User: The target is an OmpA family membrane protein from Desulfuromonas soudanensis.

Target sequence: MVEGHTDSVGPAAFNLQLSLIRAEKVRRTLIERYGVSAERVEARGFGESLPQADNSTPEGRQKNRRVLVRLLR

Starting minibinder: MSVEERILDAINDLRDVVEKNGASDEARRKADELYVFLKRNYRPSEKAIIHYDELLTAIDDFIIDPSLETAEEVKKAFKRVLKAQQ

Computed backbone of the complex, before any changes:
Amino acid sequence: MVEGHTDSVGPAAFNLQLSLIRAEKVRRTLIERYGVSAERVEARGFGESLPQADNSTPEGRQKNRRVLVRLLR
Amino acid sequence: MSVEERILDAINDLRDVVEKNGASDEARRKADELYVFLKRNYRPSEKAIIHYDELLTAIDDFIIDPSLETAEEVKKAFKRVLKAQQ
């Protein structure tokens, strides 16, 4: 699974959309450039819902702007 | 002044700060302020949203490595957003 995440700035619905766009871009790269089977990789957006750092600071926001890759099985 | 003109001015300011002060906390702070401003105040059309995400990514790249090259990439990315919105 490819997981997209954002900071908390702006509307939550827009952040959800951005997170999916980012995840799908990475998923496409894994398939096209690295030969990962499409059935082994899904893309999901979580928007701002799962912060790892403090959204009140620039550094925390940058840490929250991330894409995580988890292989199924 | 339009929102797009304000954004372009802020992008040019990134280059100017790098020319004056190099890779500095001021350059990173200005780029963070631009990122926040965009996410609060600028909504792309459906045709432009992929380019808008590229713009946000270019700003993050500038924050990591403030340089004339990364500043120029921010400007190029914004121009692609504007073109896609036509």

Expert: All structures and outcomes here are predictions, and none has been checked by experiment.

User: What do Y52->V and D53->I, in the binder's helix 3, do in the first round?

Expert: The design ranks worse than the start, which remains the running best. Y52 rests against target F14 and L18, whereas valine only grazes F14. Isoleucine reaches both but gives up D53's salt bridge to target R22. Losing either the ring or the charge could be responsible.

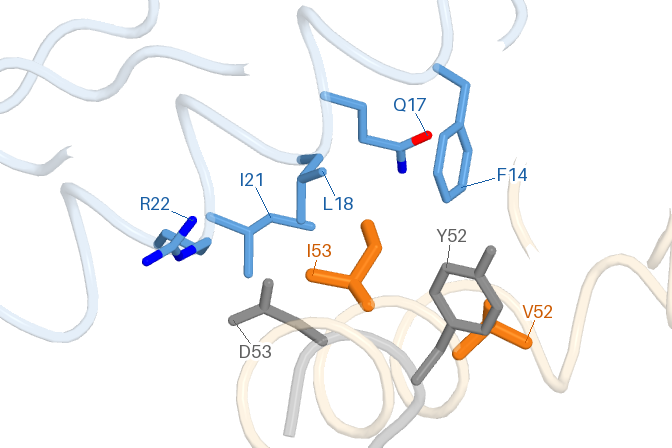
Y52->V and D53->I, with old side chains gray, new ones orange, and target residues including F14, L18 and R22 blue. These views use one predicted model apiece and draw its polar contacts as dashes; the text follows the consensus of the predictions, so the two can differ.

User: What about D32->S in helix 2, R43->T in the following loop and D60->T in helix 3?

Expert: Predicted affinity is far lower, and the binder cannot be placed reliably. D32 and D60 pair with target R61 and R65, while R43 touches target P11 and F14. Removing the acids plausibly hurts, but no edit is isolated.

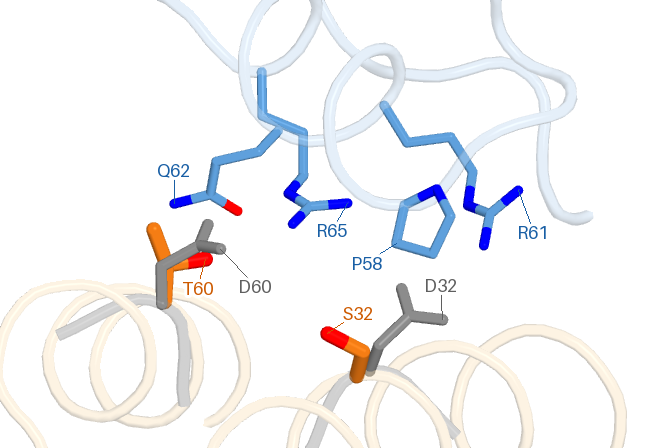
D32->S and D60->T near target P58, R61 and R65.

User: And D53->E with T57->Y, both in helix 3?

Expert: This ranks better and becomes the running best. Glutamate, one carbon longer than aspartate, keeps the salt bridge to target R22, adds one to K25 and touches L18. Tyrosine lies against R22, where threonine had no stable contact. Binder E54 also pairs with R22, though binder Y35 loses its hydrogen bond there. Both edits may contribute.

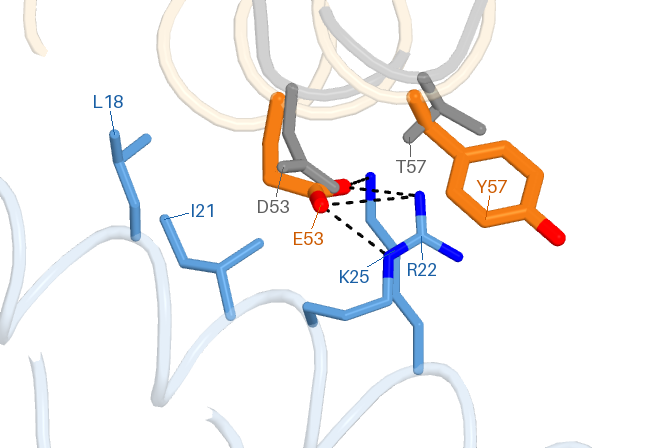
D53->E and T57->Y with target L18, I21, R22 and K25.

User: How do R43->Y and E53->D fare?

Expert: Predicted affinity is lower. Tyrosine touches target P11 and F14 just as arginine does. Aspartate holds target R22 but loses L18, I21 and K25, suggesting that reach matters here.

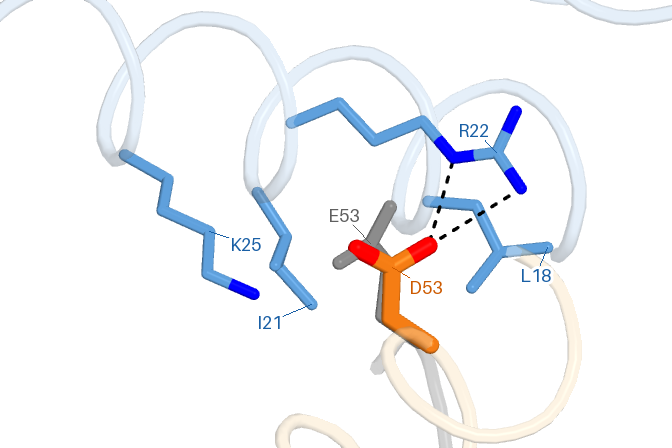
E53->D with target L18, I21, R22 and K25.

User: What happens with K39->R, in helix 2, and E53->L?

Expert: The pair ranks far worse, with no dependable model of the complex. K39 normally forms a salt bridge with target D7 and hydrogen bonds with N15 and the V9 backbone. Arginine's broader tip may fit poorly there, while leucine cannot make E53's salt bridges.

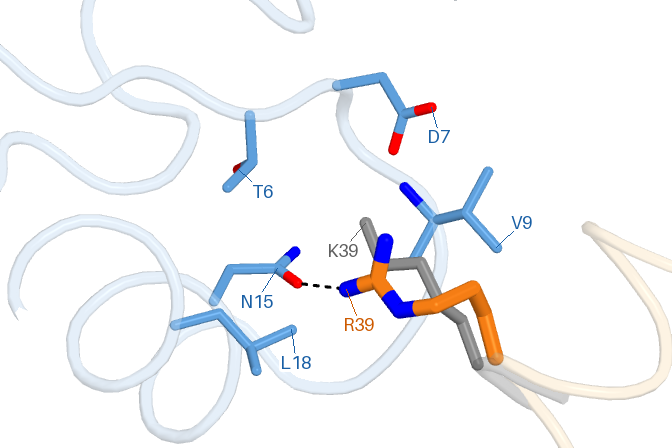
K39->R near target D7, V9 and N15.

User: Suppose V36->E, in helix 2, comes with E53->F?

Expert: Predicted affinity is much lower, and the binder's position is uncertain. A charge replaces the nonpolar contact with target V9, and a ring replaces the acid facing target R22 and K25. Either could be a mismatch.

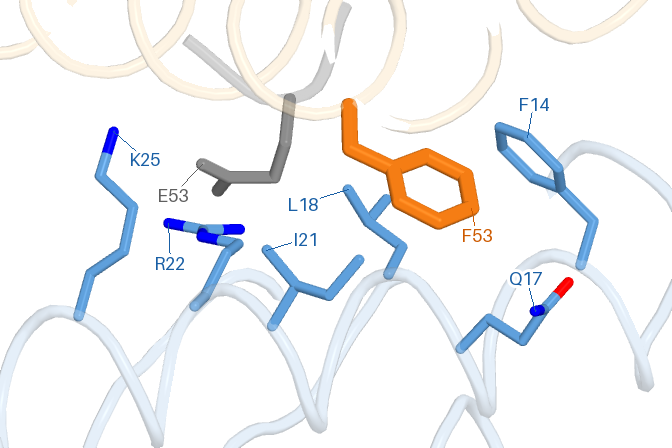
E53->F near target L18, I21, R22 and K25.

User: What about K39->Q and E53->W?

Expert: These rank far worse, leaving no trustworthy contacts to read. Both edits remove charges that complement the target, at D7 and at R22 and K25, which may explain the drop.

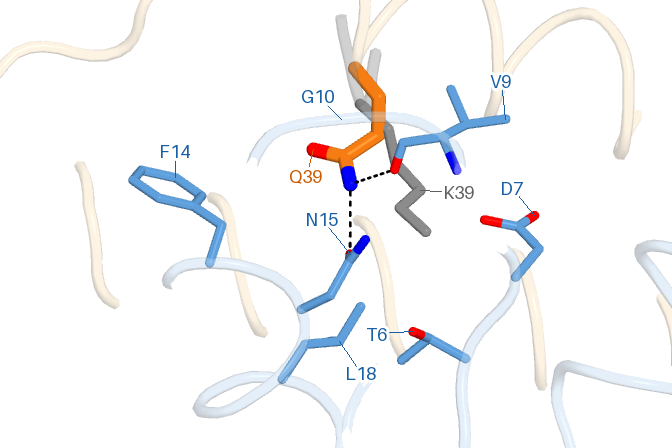
K39->Q near target D7, V9 and N15.

User: And the neighboring edits E53->A and E54->D?

Expert: The design ranks worse. Alanine retains only the contact with target I21, and D54 pairs with target K25 but no longer R22. Leaving R22 without either acid is a likely cost.

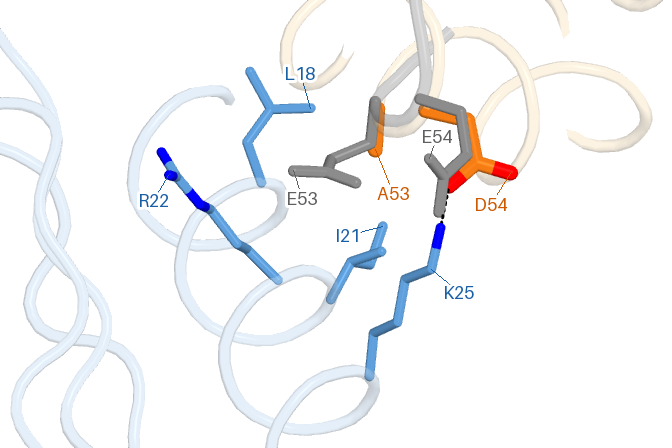
E53->A and E54->D with target I21, R22 and K25.

User: What comes of Y35->H and V36->S in helix 2, plus I50->N in helix 3?

Expert: Predicted affinity is higher, so all three enter the running best. Their contacts persist: position 35 with target R65, 36 with target V9, and the backbone of 50 with target K25. Binder D32 gains a salt bridge to R65, perhaps because the smaller histidine leaves room, though no single edit can be credited.

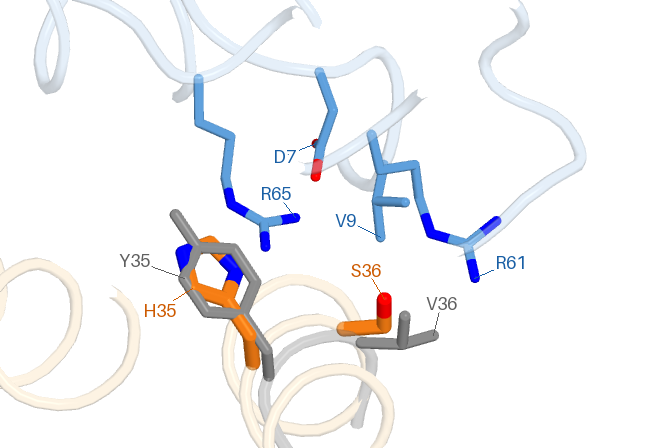
Y35->H and V36->S near target V9, R61 and R65.

User: How about D32->Y, K39->L and Y57->P?

Expert: This round ranks far worse and yields no reliable placement. It removes the charges that pair with target R61, R65 and D7, and proline may distort helix 3 where tyrosine met target R22.

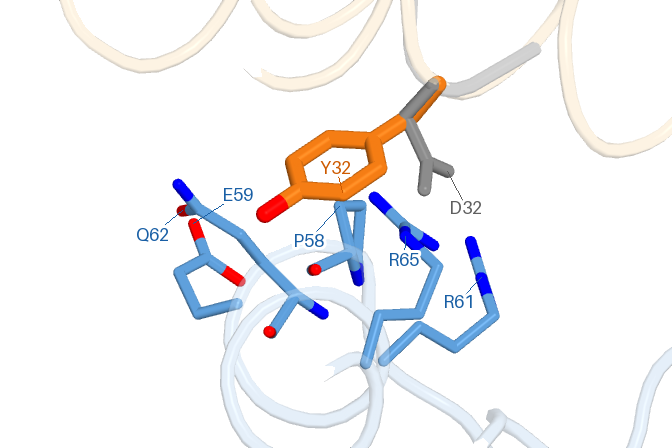
D32->Y, overlaid on the earlier design's pose, near target P58, R61 and R65.

User: What do E53->Q and D60->L do?

Expert: They leave predicted affinity far lower and the complex unresolved. Glutamine has glutamate's size without its charge, and leucine cannot replace D60's salt bridge to target R65. Lost charge pairing is a plausible cause.

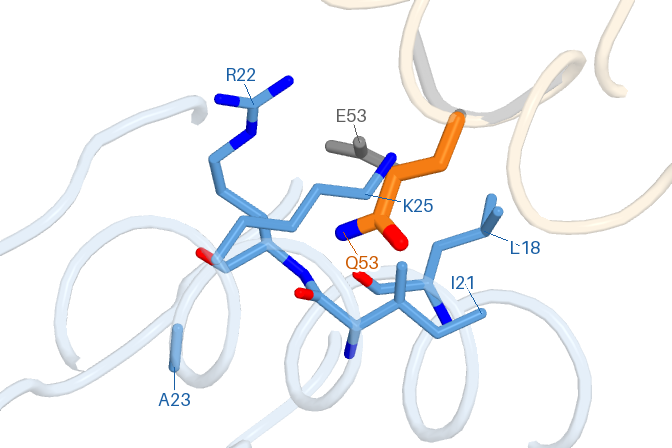
E53->Q, overlaid on the earlier design's pose, near target R22 and K25.

User: And R40->L, in helix 2, with N50->Y and E53->K?

Expert: The result ranks far worse, with no convincing docked arrangement. In the running best, R40 touches target V9 and N50's backbone bonds to target K25. Lysine at 53 might repel target R22 and K25, but its share is unknown.

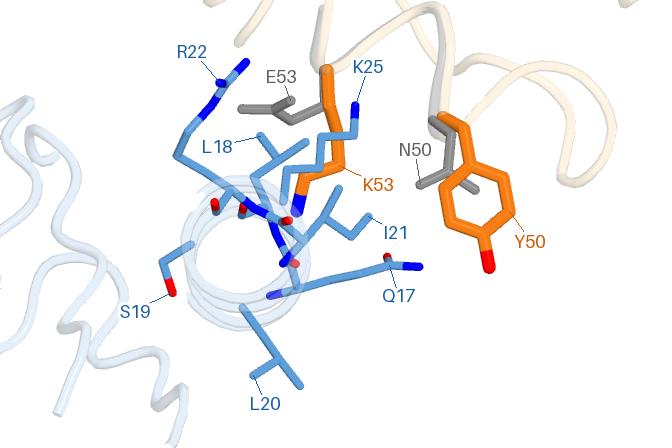
N50->Y and E53->K, overlaid on the earlier design's pose, near target I21, R22 and K25.

User: What about E53->L, E54->R and I64->S, all in helix 3?

Expert: Predicted affinity is far lower. Leucine still touches target I21 and R22, but both acids' salt bridges vanish and R54 puts positive charge beside target K25. Serine's new hydrogen bond to target Q62 evidently cannot compensate.

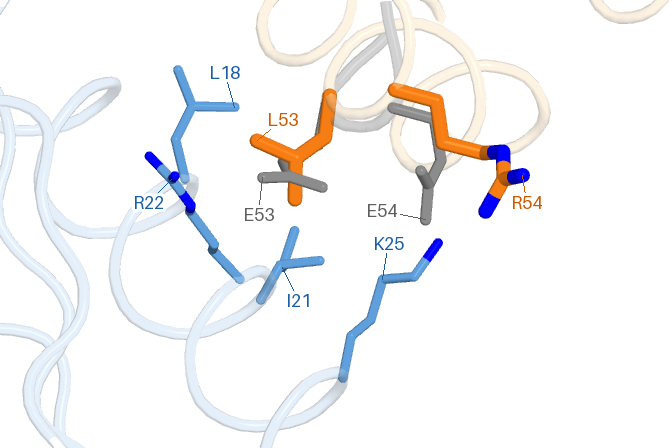
E53->L and E54->R with target I21, R22 and K25.

User: What if E54->R is paired with R40->L?

Expert: That ranks worse. Leucine preserves the contact with target V9, while R54 only brushes target K25. The lost salt bridges to target R22 and K25, or the reversed charge, may be responsible.

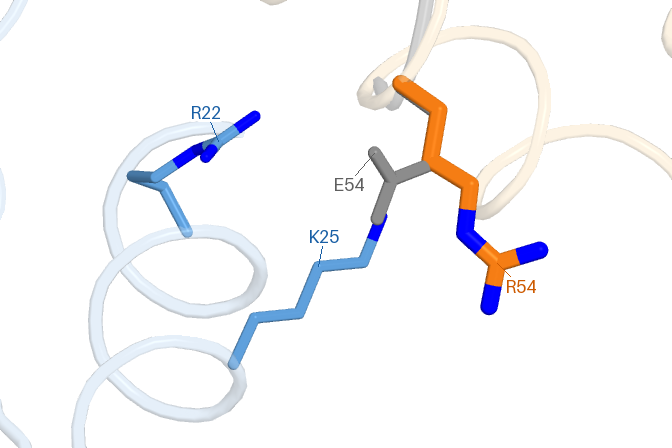
E54->R beside target R22 and K25.

User: How do R40->Q and E53->D compare with the running best?

Expert: They rank far worse. Glutamine still meets target V9, and aspartate keeps its salt bridges to target R22 and K25 while losing packing against L18 and R22. These modest changes do not explain so large a drop.

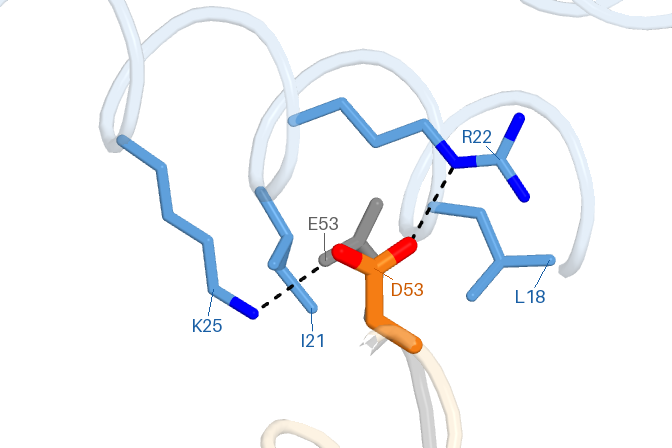
E53->D beside target L18, I21, R22 and K25.

User: And R40->W with E53->L?

Expert: Predicted affinity is much lower. Tryptophan extends across target V9, G10 and P11, and leucine keeps E53's packing partners. However, E53's salt bridges and binder N50's hydrogen bond to target K25 disappear, suggesting that nonpolar contact is a poor substitute.

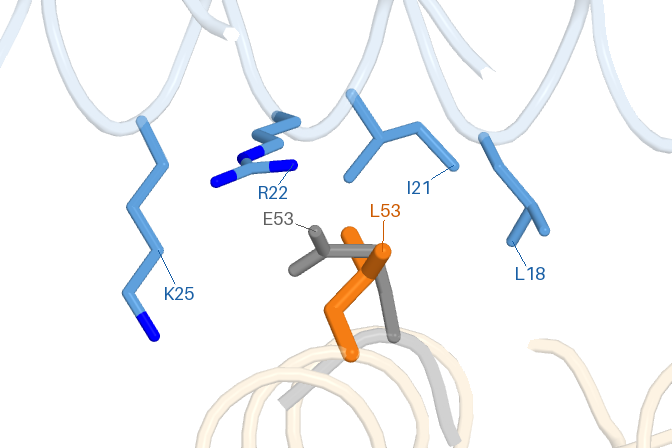
E53->L with target L18, I21, R22 and K25.

User: What about D61->E in helix 3 and Q85->E in helix 4?

Expert: The design ranks better and becomes the running best. Neither position touches the target consistently before or after, so the contacts offer no explanation.

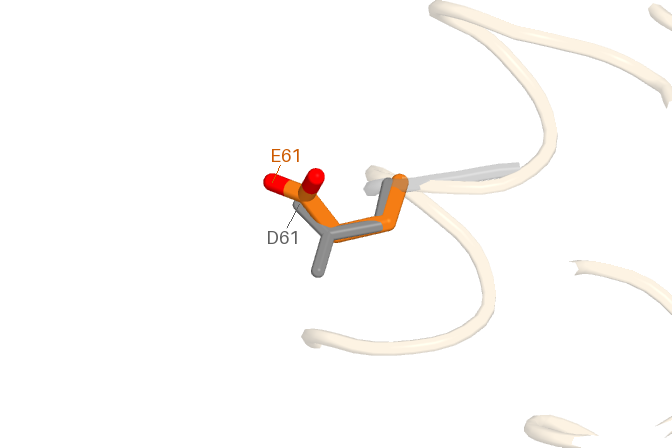
D61->E, with no target residue close enough to draw.

User: What do E46->T, I49->L and E54->A do in helix 3?

Expert: Predicted affinity is about unchanged, and the running best stands. Positions 46 and 49 lose touch with target Q17, though leucine keeps F14 and I21. Alanine drops the salt bridges to target R22 and K25, so E54 may be dispensable unless the other edits offset its loss.

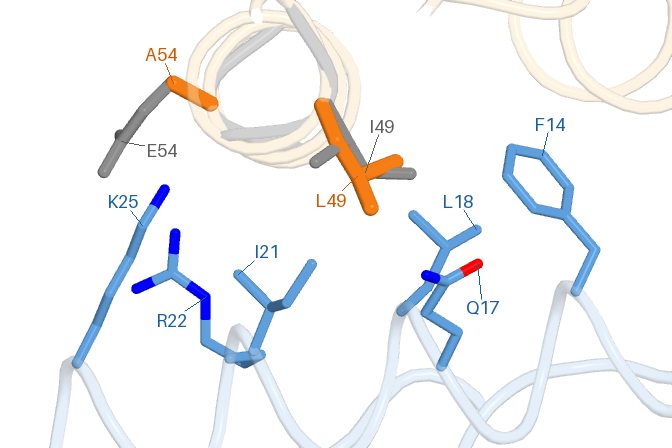
I49->L and E54->A near target F14, I21, R22 and K25.

User: Which design is best overall?

Expert: The one carrying Y35->H, V36->S, I50->N, D53->E, T57->Y, D61->E and Q85->E. It ranks far better than the start and has a confidently predicted interface.

Its sequence: MSVEERILDAINDLRDVVEKNGASDEARRKADELHSFLKRNYRPSEKAINHYEELLYAIDEFIIDPSLETAEEVKKAFKRVLKAEQ

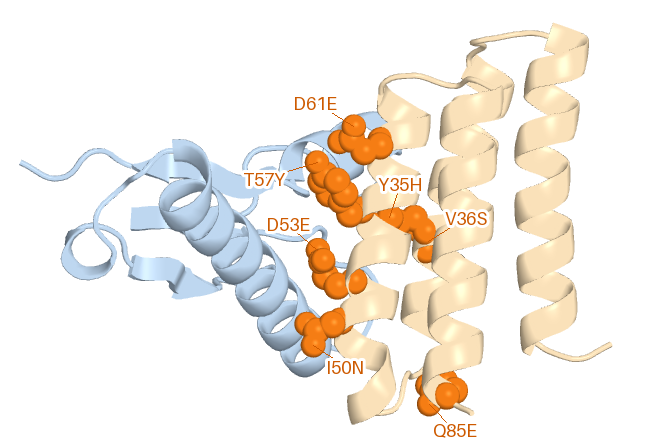
The final complex, with the target pale blue, the binder pale orange and side chains that differ from the start as orange spheres.

User: What does this target want from a binder?

Expert: The predictions favor complementary charges around a nonpolar patch. Binder I49, Y52 and L56 supply aliphatic and aromatic cover for target F14, L18 and I21. Glutamate at binder position 53 lies along that patch and reaches target R22 and K25, supported by binder Y57 and the apparently less essential E54. Binder D32 and D60 provide acids for the region around target R61 and R65, and lysine at binder position 39 meets target D7, V9 and N15.

The predictions disfavor designs that shorten, neutralize or reverse E53, put a positive charge at 54, shrink Y52, or replace K39, D32 or D60. Because the edits always come in groups, each preference is an inference, with the most support for keeping glutamate at 53.